Q: Which surface of the target does the binder cover? The target is a DUF6873 domain-containing protein from an Omnitrophica bacterium, and the binder is a nanobody.

Target: MENNIENIRARHMRVNQGYVKCSIIPVDDRRIITSDKGIKTAWEKAGGIALFVRPGNIKLPGYKTGFIGGTAGVTDKQVLFAGNLRMHPDAKAIRNFIKKSGKGIVELYNGPLYDVGTILLSKA

Starting binder: DVQLVESGGGLVQAGGSLGLSCAASGTTSNFIAMGWYRQAPGKQREMVATSFRRGGTVYADSAKGRFTISRDNAKNTVYLQMNSLKPEDTAVYYCNYASVDSSGRLEQYWGQGTQVTVSS

Modelled complex:
């Protein structure tokens, strides 16, 4: 069996697609931010780079906490957050990790991160 | 160029209601988020409500249960229904639209603002 990162990505994504979407920010083809240690381990075994962040400190109305993946949308140039990272305990690590990808960070408003489900960034 | 036009502000008695609207004109694009911010004298501008294209909605704690944001994507228009208004809601209300340009960068557009004054 080949060590093709994309083949392994597709397998993991298909098995738990909804949970994986909520649990990761796909910063680029190799870099993810995740609140799930199992996903981090699997991604690293596949040759990727993962930052683990503590779950929690993410608003989701009606729930104790939301998921990190629902707080962000990703473009070729930037990662946009629904809110501001300053209230997340791993803010510094998140900013540094995204900067290493060469992408900028846009924080849409001054307030805690909200899990809005999906931030779809349309083509212009 | 995109221009945002707010309307619906004014003077209202405490406990009353107002509806705000904001329409985008000029060269328009698919906005990923449309929202309302406010700024009271001597205070920082704060987010009141933001609606993301796929239905996610964020309310400031001060707005929950009293304000409702809605949007009409076909008209590039966002609305804010404000009920049970309090003197503390007195502020200039600004709409904010966010889109991604052709280079993949987030762009934000701001209206000129509309005054809301809530008398006791």
């Amino acid at each position: 069996m080949e060590n093709n990162i994309e083949n392994i990505r597709a397998r993991h994504m298909r098995v738990n697609q909804g949970y994986v979407k909520c649990s990761i920010i796909p910063v680029d083809d190799r870099r993810i931010i995740t609140s799930d240690k199992g996903i981090k381990t699997a991604w690293e075994k596949a040759g990727g780079i993962a930052l683990f962040v503590r779950p929690g400190n993410i608003k989701l109305p009606g729930y104790k906490t939301g998921f990190i993946g629902g707080t962000a949308g990703v473009t070729d140039k930037q990662v946009l957050f629904a809110g501001n990272l300053r209230m997340h305990p791993d803010a510094k690590a998140i900013r540094n990790f995204i900067k290493k990808s060469g992408k900028g960070i846009v924080e849409l408003y001054n307030g805690p991160l909200y899990d809005v489900g999906t931030i779809l960034l349309s083509k212009a | 160029d995109v221009q945002l036009v707010e309307s619906g502000g004014g003077l209202v008695q405490a406990g009353g209601s107002l509806g705000l609207s904001c329409a985008a004109s000029g060269t328009t694009s698919n906005f990923i988020a449309m929202g309302w911010y406010r700024q009271a004298p001597g205070k920082q501008r704060e987010m009141v409500a933001t609606s993301f294209r796929r239905g996610g909605t964020v309310y400031a704690d001060s707005a929950k249960g009293r304000f409702t944001i809605s949007r009409d994507n076909a008209k590039n228009t966002v609305y804010l229904q404000m009920n049970s208004l309090k003197p503390e809601d007195t502020a200039v209300y600004y709409c904010n639209y966010a889109s991604v340009d052709s280079s993949g960068r987030l762009e934000q557009y701001w209206g000129q603002g509309t005054q809301v004054t809530v008398s006791s």

A: It covers a largely hydrophobic patch of strands and loops, including target L80, V106, L108, Y109 and V116, with polar T75 and Q78 alongside. Numbering is sequential along each chain, not by an antibody scheme. Every structure here, and every gain, loss or tie, is computed rather than measured.

Q: How would binding shift if the binder took on R54H, in CDR2?

A: It would probably strengthen greatly, and this becomes the working design. Arginine and histidine both rest against target L120, so the contacts don't explain the gain. A compact, mostly neutral ring may suit this spot better than a long, charged chain.

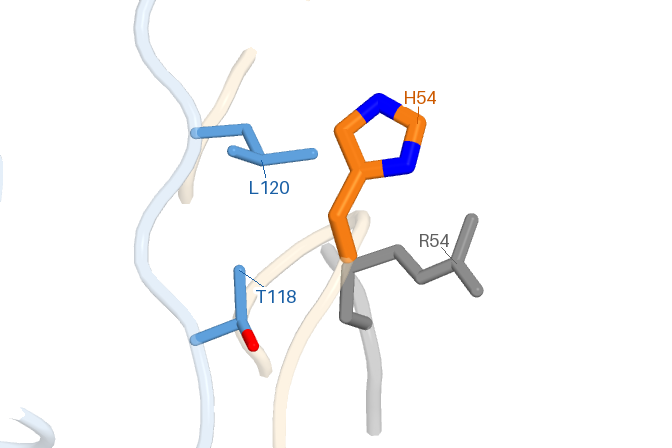
R54H near target T118 and L120, with the old side chain gray, the new one orange and target residues blue. These views use one predicted model apiece and draw its polar contacts as dashes; the text goes by what most predictions agree on, which may be fewer bonds.

Q: Is it true that G56S with Y59M, both in CDR2, would leave binding unaffected?

A: No, predicted binding drops, so neither is kept. Serine still hydrogen-bonds to the backbone of target V116 and adds packing there, while methionine retains the backbone bond to target Y114. Binder L106 gains target L108, but CDR3 loses contacts with target T75, K77 and Q78. Neither edit can be blamed alone.

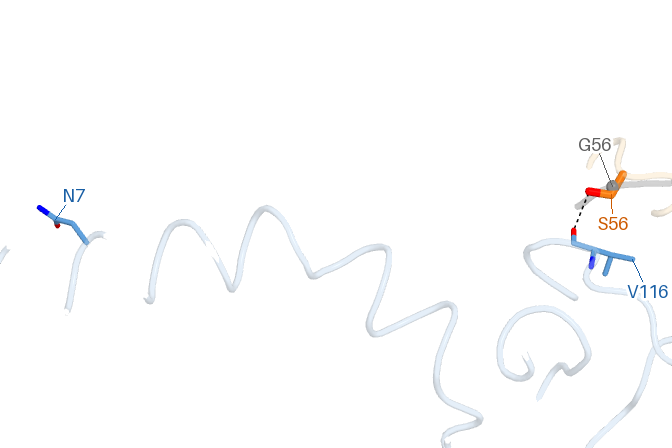
G56S with target N7 and V116.

Q: Is L106Y, in CDR3, favourable or unfavourable for binding?

A: Favourable, by prediction, and it joins the working design. Tyrosine keeps leucine's backbone bond to target Q78 and its packing against target L80 and V106, and also reaches target L108. The larger ring plausibly covers more hydrophobic surface. Meanwhile, binder H54 trades target L120 for T118.

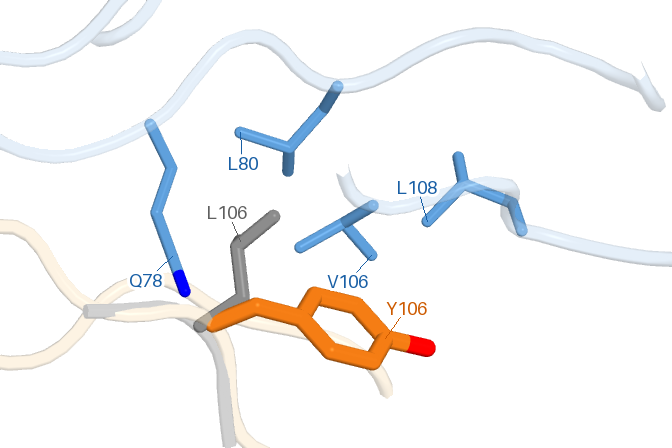
L106Y with target Q78, L80, V106 and L108.

Q: What would N30Y in CDR1 and V58I in CDR2 do together?

A: Binding would likely weaken sharply, and both are discarded. Binder N30 has no stable contact beforehand, while V58 lies against target Y109 and Y114. The edited binder cannot be placed reliably, so contacts offer no explanation.

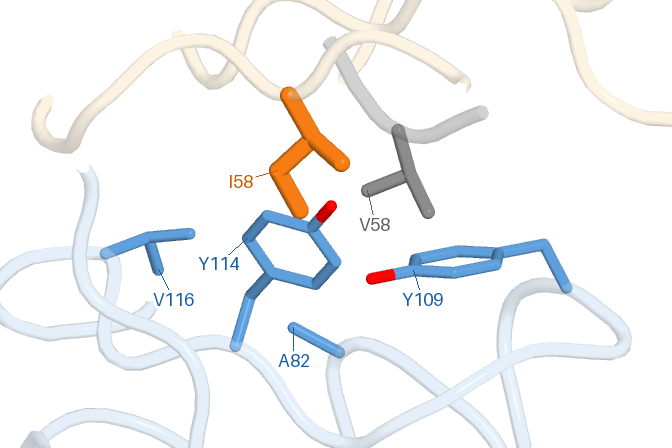
V58I with target A82, Y109, Y114 and V116.

Q: Would G104T, in CDR3, leave binding unaffected?

A: No, modelled binding falls steeply, so glycine stays. Its backbone hydrogen bond to target T75 gives way to glancing contacts with target T75 through Q78. Glycine may permit a backbone shape that threonine resists.

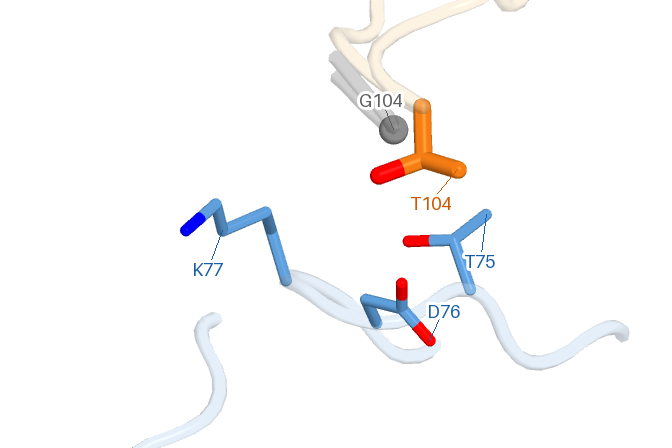
G104T with target T75, D76 and K77.

Q: State whether N30Y alone is favourable or unfavourable.

A: Strongly unfavourable in the prediction, so it is dropped. Unlike asparagine, tyrosine settles against target S122, while binder H54 moves from target T118 to L120. That rearrangement may cost more than the new contact earns. This edit could account for the earlier pair's decline.

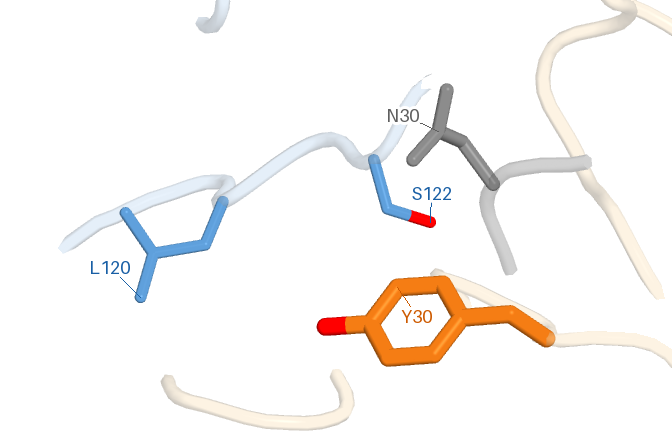
N30Y with target L120 and S122, the old binder overlaid on the new pose.

Q: How would binding respond to I32G, in CDR1?

A: It would likely weaken greatly, and isoleucine stays. Although isoleucine only grazes target L80 and I119, glycine holds no contact and the pose shifts. Binder Y37 loses its hydrogen bond to target L108, and binder F52 loses target L108 and I119. The side chain may brace its neighbours.

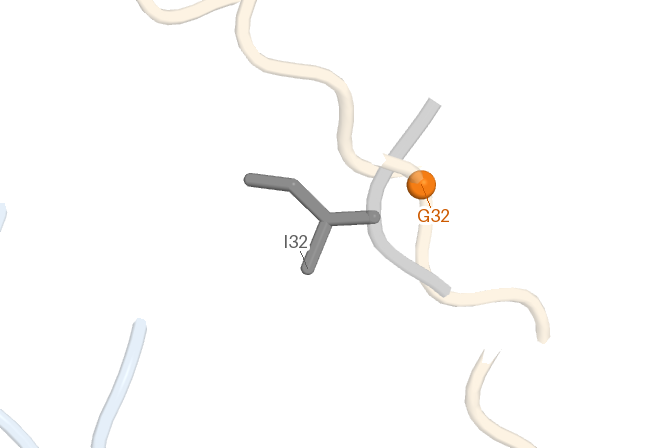
I32G, with the old binder overlaid on the new pose and no target residue close enough to draw.

Q: Is it true that G104L would make no difference?

A: No, a large drop is predicted, and the working design stands. Glycine's backbone bonds to target T75, whereas the leucine variant has no trustworthy pose to inspect. As with threonine, the loop may not accommodate a side chain here.

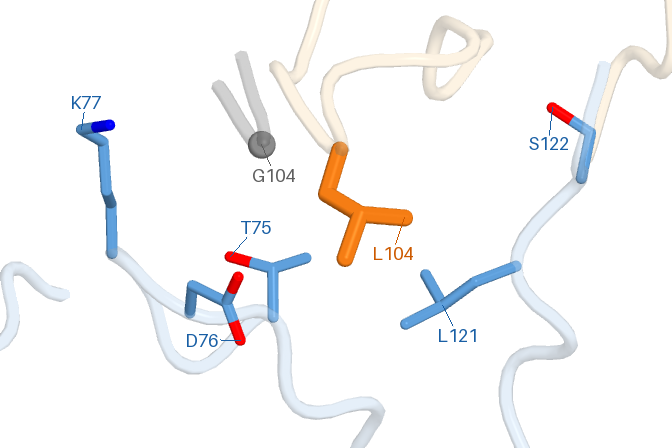
G104L with target T75, D76, K77, L121 and S122.

Q: Is Y106H favourable or unfavourable?

A: It looks very unfavourable, so tyrosine remains. The histidine variant's placement is uncertain, but its smaller, more polar ring may be a poor substitute against target L80, V106 and L108.

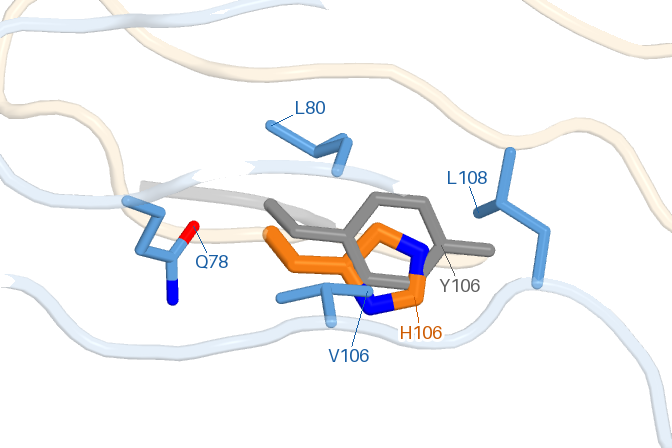
Y106H with target Q78, L80, V106 and L108.

Q: How would binding shift in a round combining H54S and Y106L?

A: It would probably weaken a great deal, and neither is kept. Serine swaps packing against target T118 for a hydrogen bond to the backbone of target V116, and leucine gives up target L108. Undoing the earlier tyrosine gain likely contributes, but serine's share is unclear.

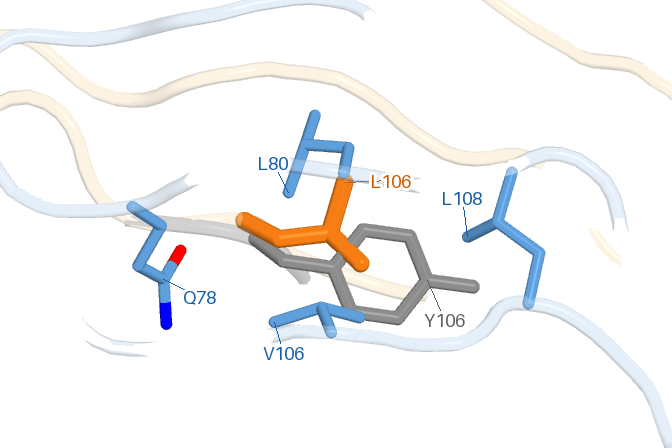
Y106L with target Q78, L80, V106 and L108.

Q: Would A98L with R105W, both in CDR3, leave binding unchanged?

A: No, predicted binding rises, and both enter the working design. Leucine reaches target L80 and L108, where alanine has no lasting contact. Tryptophan keeps arginine's contact with target K77 and adds Q78. Binder Y106 leaves target L108 but gains target T75 and a hydrogen bond to the backbone of G73. Fuller packing may explain the rise, though the credit belongs to the pair.

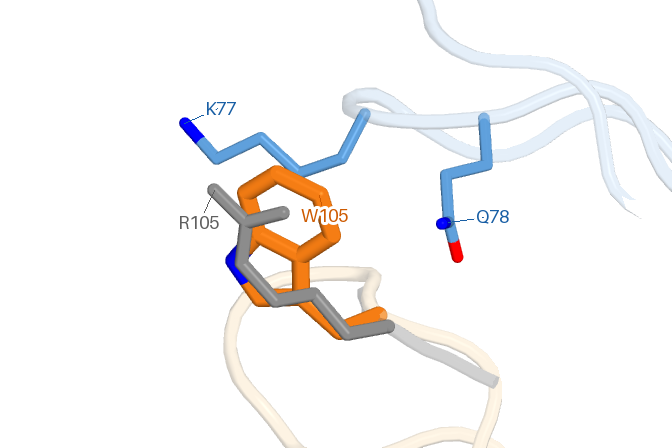
R105W with target K77 and Q78.

Q: State whether Y59K in CDR2 with S103Y in CDR3 is favourable or unfavourable.

A: Neither; the pair looks neutral and is not adopted. Lysine loses tyrosine's faint contact with target Y114, and binder position 103 only brushes target K77 either way. Both side chains seem peripheral.

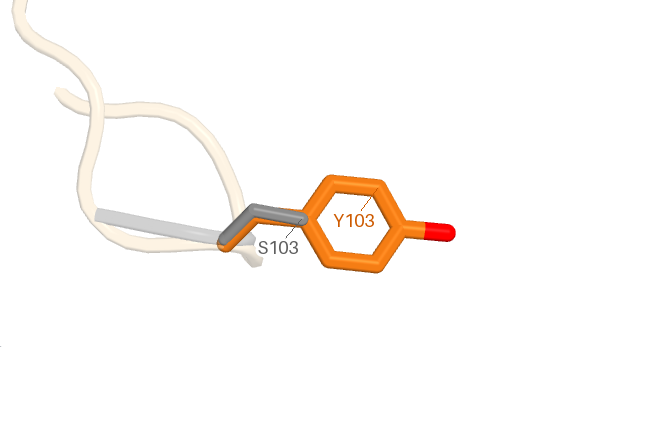
S103Y, with no target residue close enough to draw.

Q: How would binding shift with V58I alone?

A: It would probably not shift, so valine stays. Isoleucine extends the packing from target Y114 to Y109 and V116, yet the extra contacts bring no evident benefit. This further implicates N30Y in their shared round, although the working design has since changed.

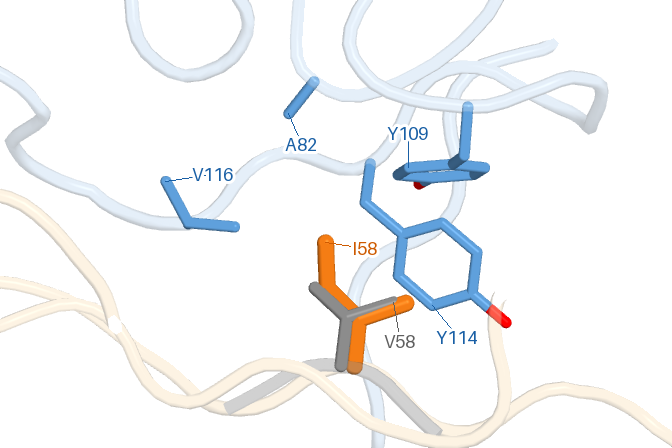
V58I with target A82, Y109, Y114 and V116.

Q: Is it true that I32T with V58T would leave binding unaffected?

A: No, computed binding drops heavily, and both are set aside. The binder adopts a different pose: position 32 goes from target L120 to W43, and position 58 from target Y114 to a hydrogen bond with target R30. Making both side chains more polar may undermine the original hydrophobic fit.

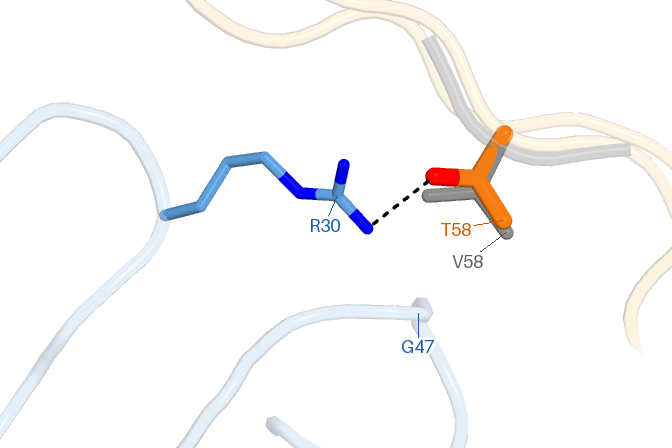
V58T with target R30 and G47, the old binder overlaid on the new pose.

Q: Is H54I favourable or unfavourable?

A: Unfavourable, as modelled, so histidine stays. Both residues lie against target T118 and L121, so the contacts leave the loss unexplained. A flat ring may fit better than a branched chain.

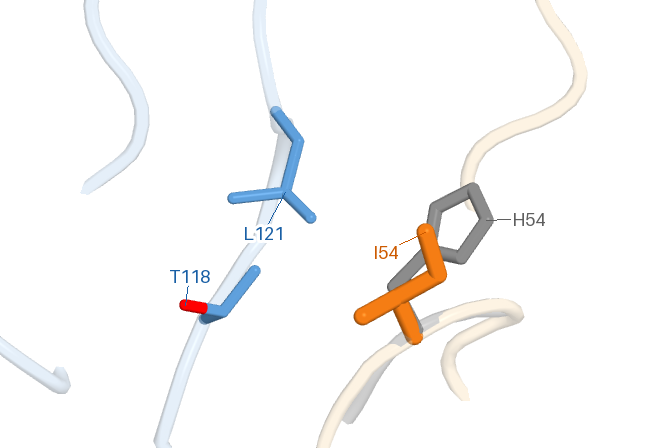
H54I with target T118 and L121.

Q: What would F52W in CDR2 with G104I in CDR3 do to binding?

A: It would likely weaken severely, and neither is kept. Binder F52 sits among target A82, L108, V116 and I119, but the variant docks differently, with tryptophan against target D29, R30, W43, G47 and G48. Binder position 104 exchanges target T75 for P26. Other replacements of that glycine fare badly alone, so tryptophan's own effect is unknown.

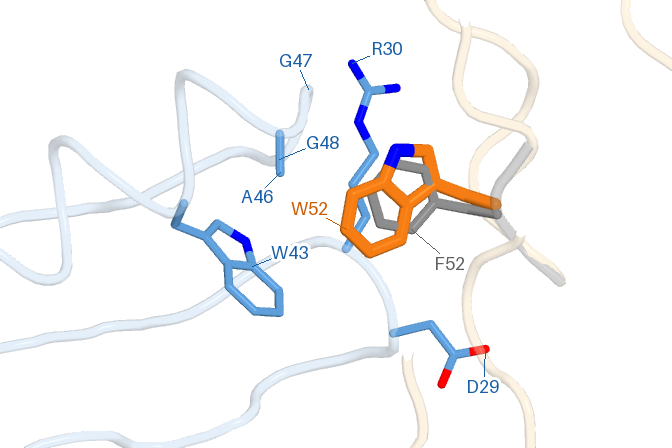
F52W with target D29, R30, W43, A46, G47 and G48, the old binder overlaid on the new pose.

Q: Would I32P with H54F leave binding unaffected?

A: Yes, essentially unaffected in the prediction, and the working design stands. Proline keeps the contact with target L120, and phenylalanine those with target T118 and L121. Binder Y106 gains target L120, while binder L98 loses target L108. This fits a preference for a nonpolar side chain at 32 and a ring at 54, though opposing effects could cancel.

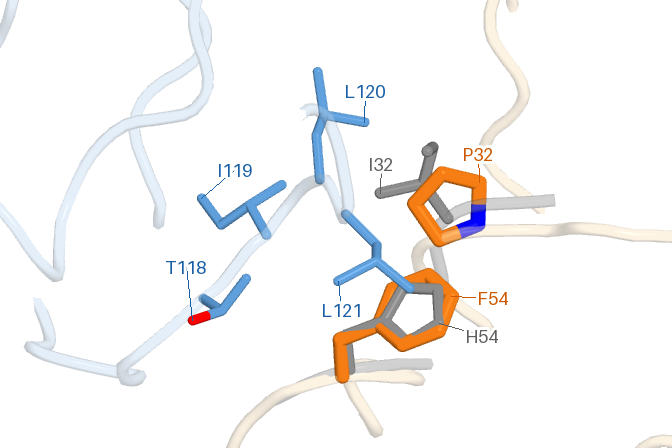
H54F and I32P with target T118, I119, L120 and L121.

Q: Which design comes out best overall?

A: The one carrying R54H, A98L, R105W and L106Y. It is predicted to bind far better than the start, with a confidently modelled interface.

Final binder: DVQLVESGGGLVQAGGSLGLSCAASGTTSNFIAMGWYRQAPGKQREMVATSFRHGGTVYADSAKGRFTISRDNAKNTVYLQMNSLKPEDTAVYYCNYLSVDSSGWYEQYWGQGTQVTVSS

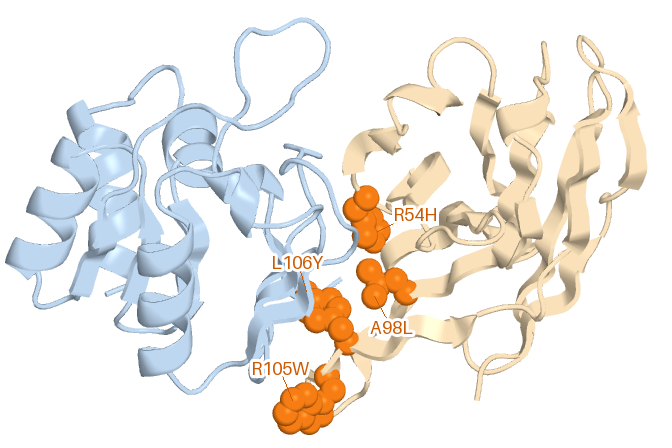
The final complex, with the target pale blue, the binder pale orange and side chains that differ from the start as orange spheres.

Q: What does this target want from a binder?

A: The predictions favour hydrophobic packing supported by backbone hydrogen bonds. Binder F52, L98 and Y106 cover the patch around target L80 and L108, while framework Y37 and M47 meet target Y109. The backbones of binder G55, G56 and G104 bond to target T118, V116 and T75, respectively.

On the binder, they favour tyrosine at 106, a ring such as histidine at 54, leucine at 98 paired with tryptophan at 105, and nonpolar side chains at 32 and 58. They disfavour replacing G104 with bulkier residues, putting tyrosine at 30, stripping 32 to glycine, or making 32 and 58 polar together.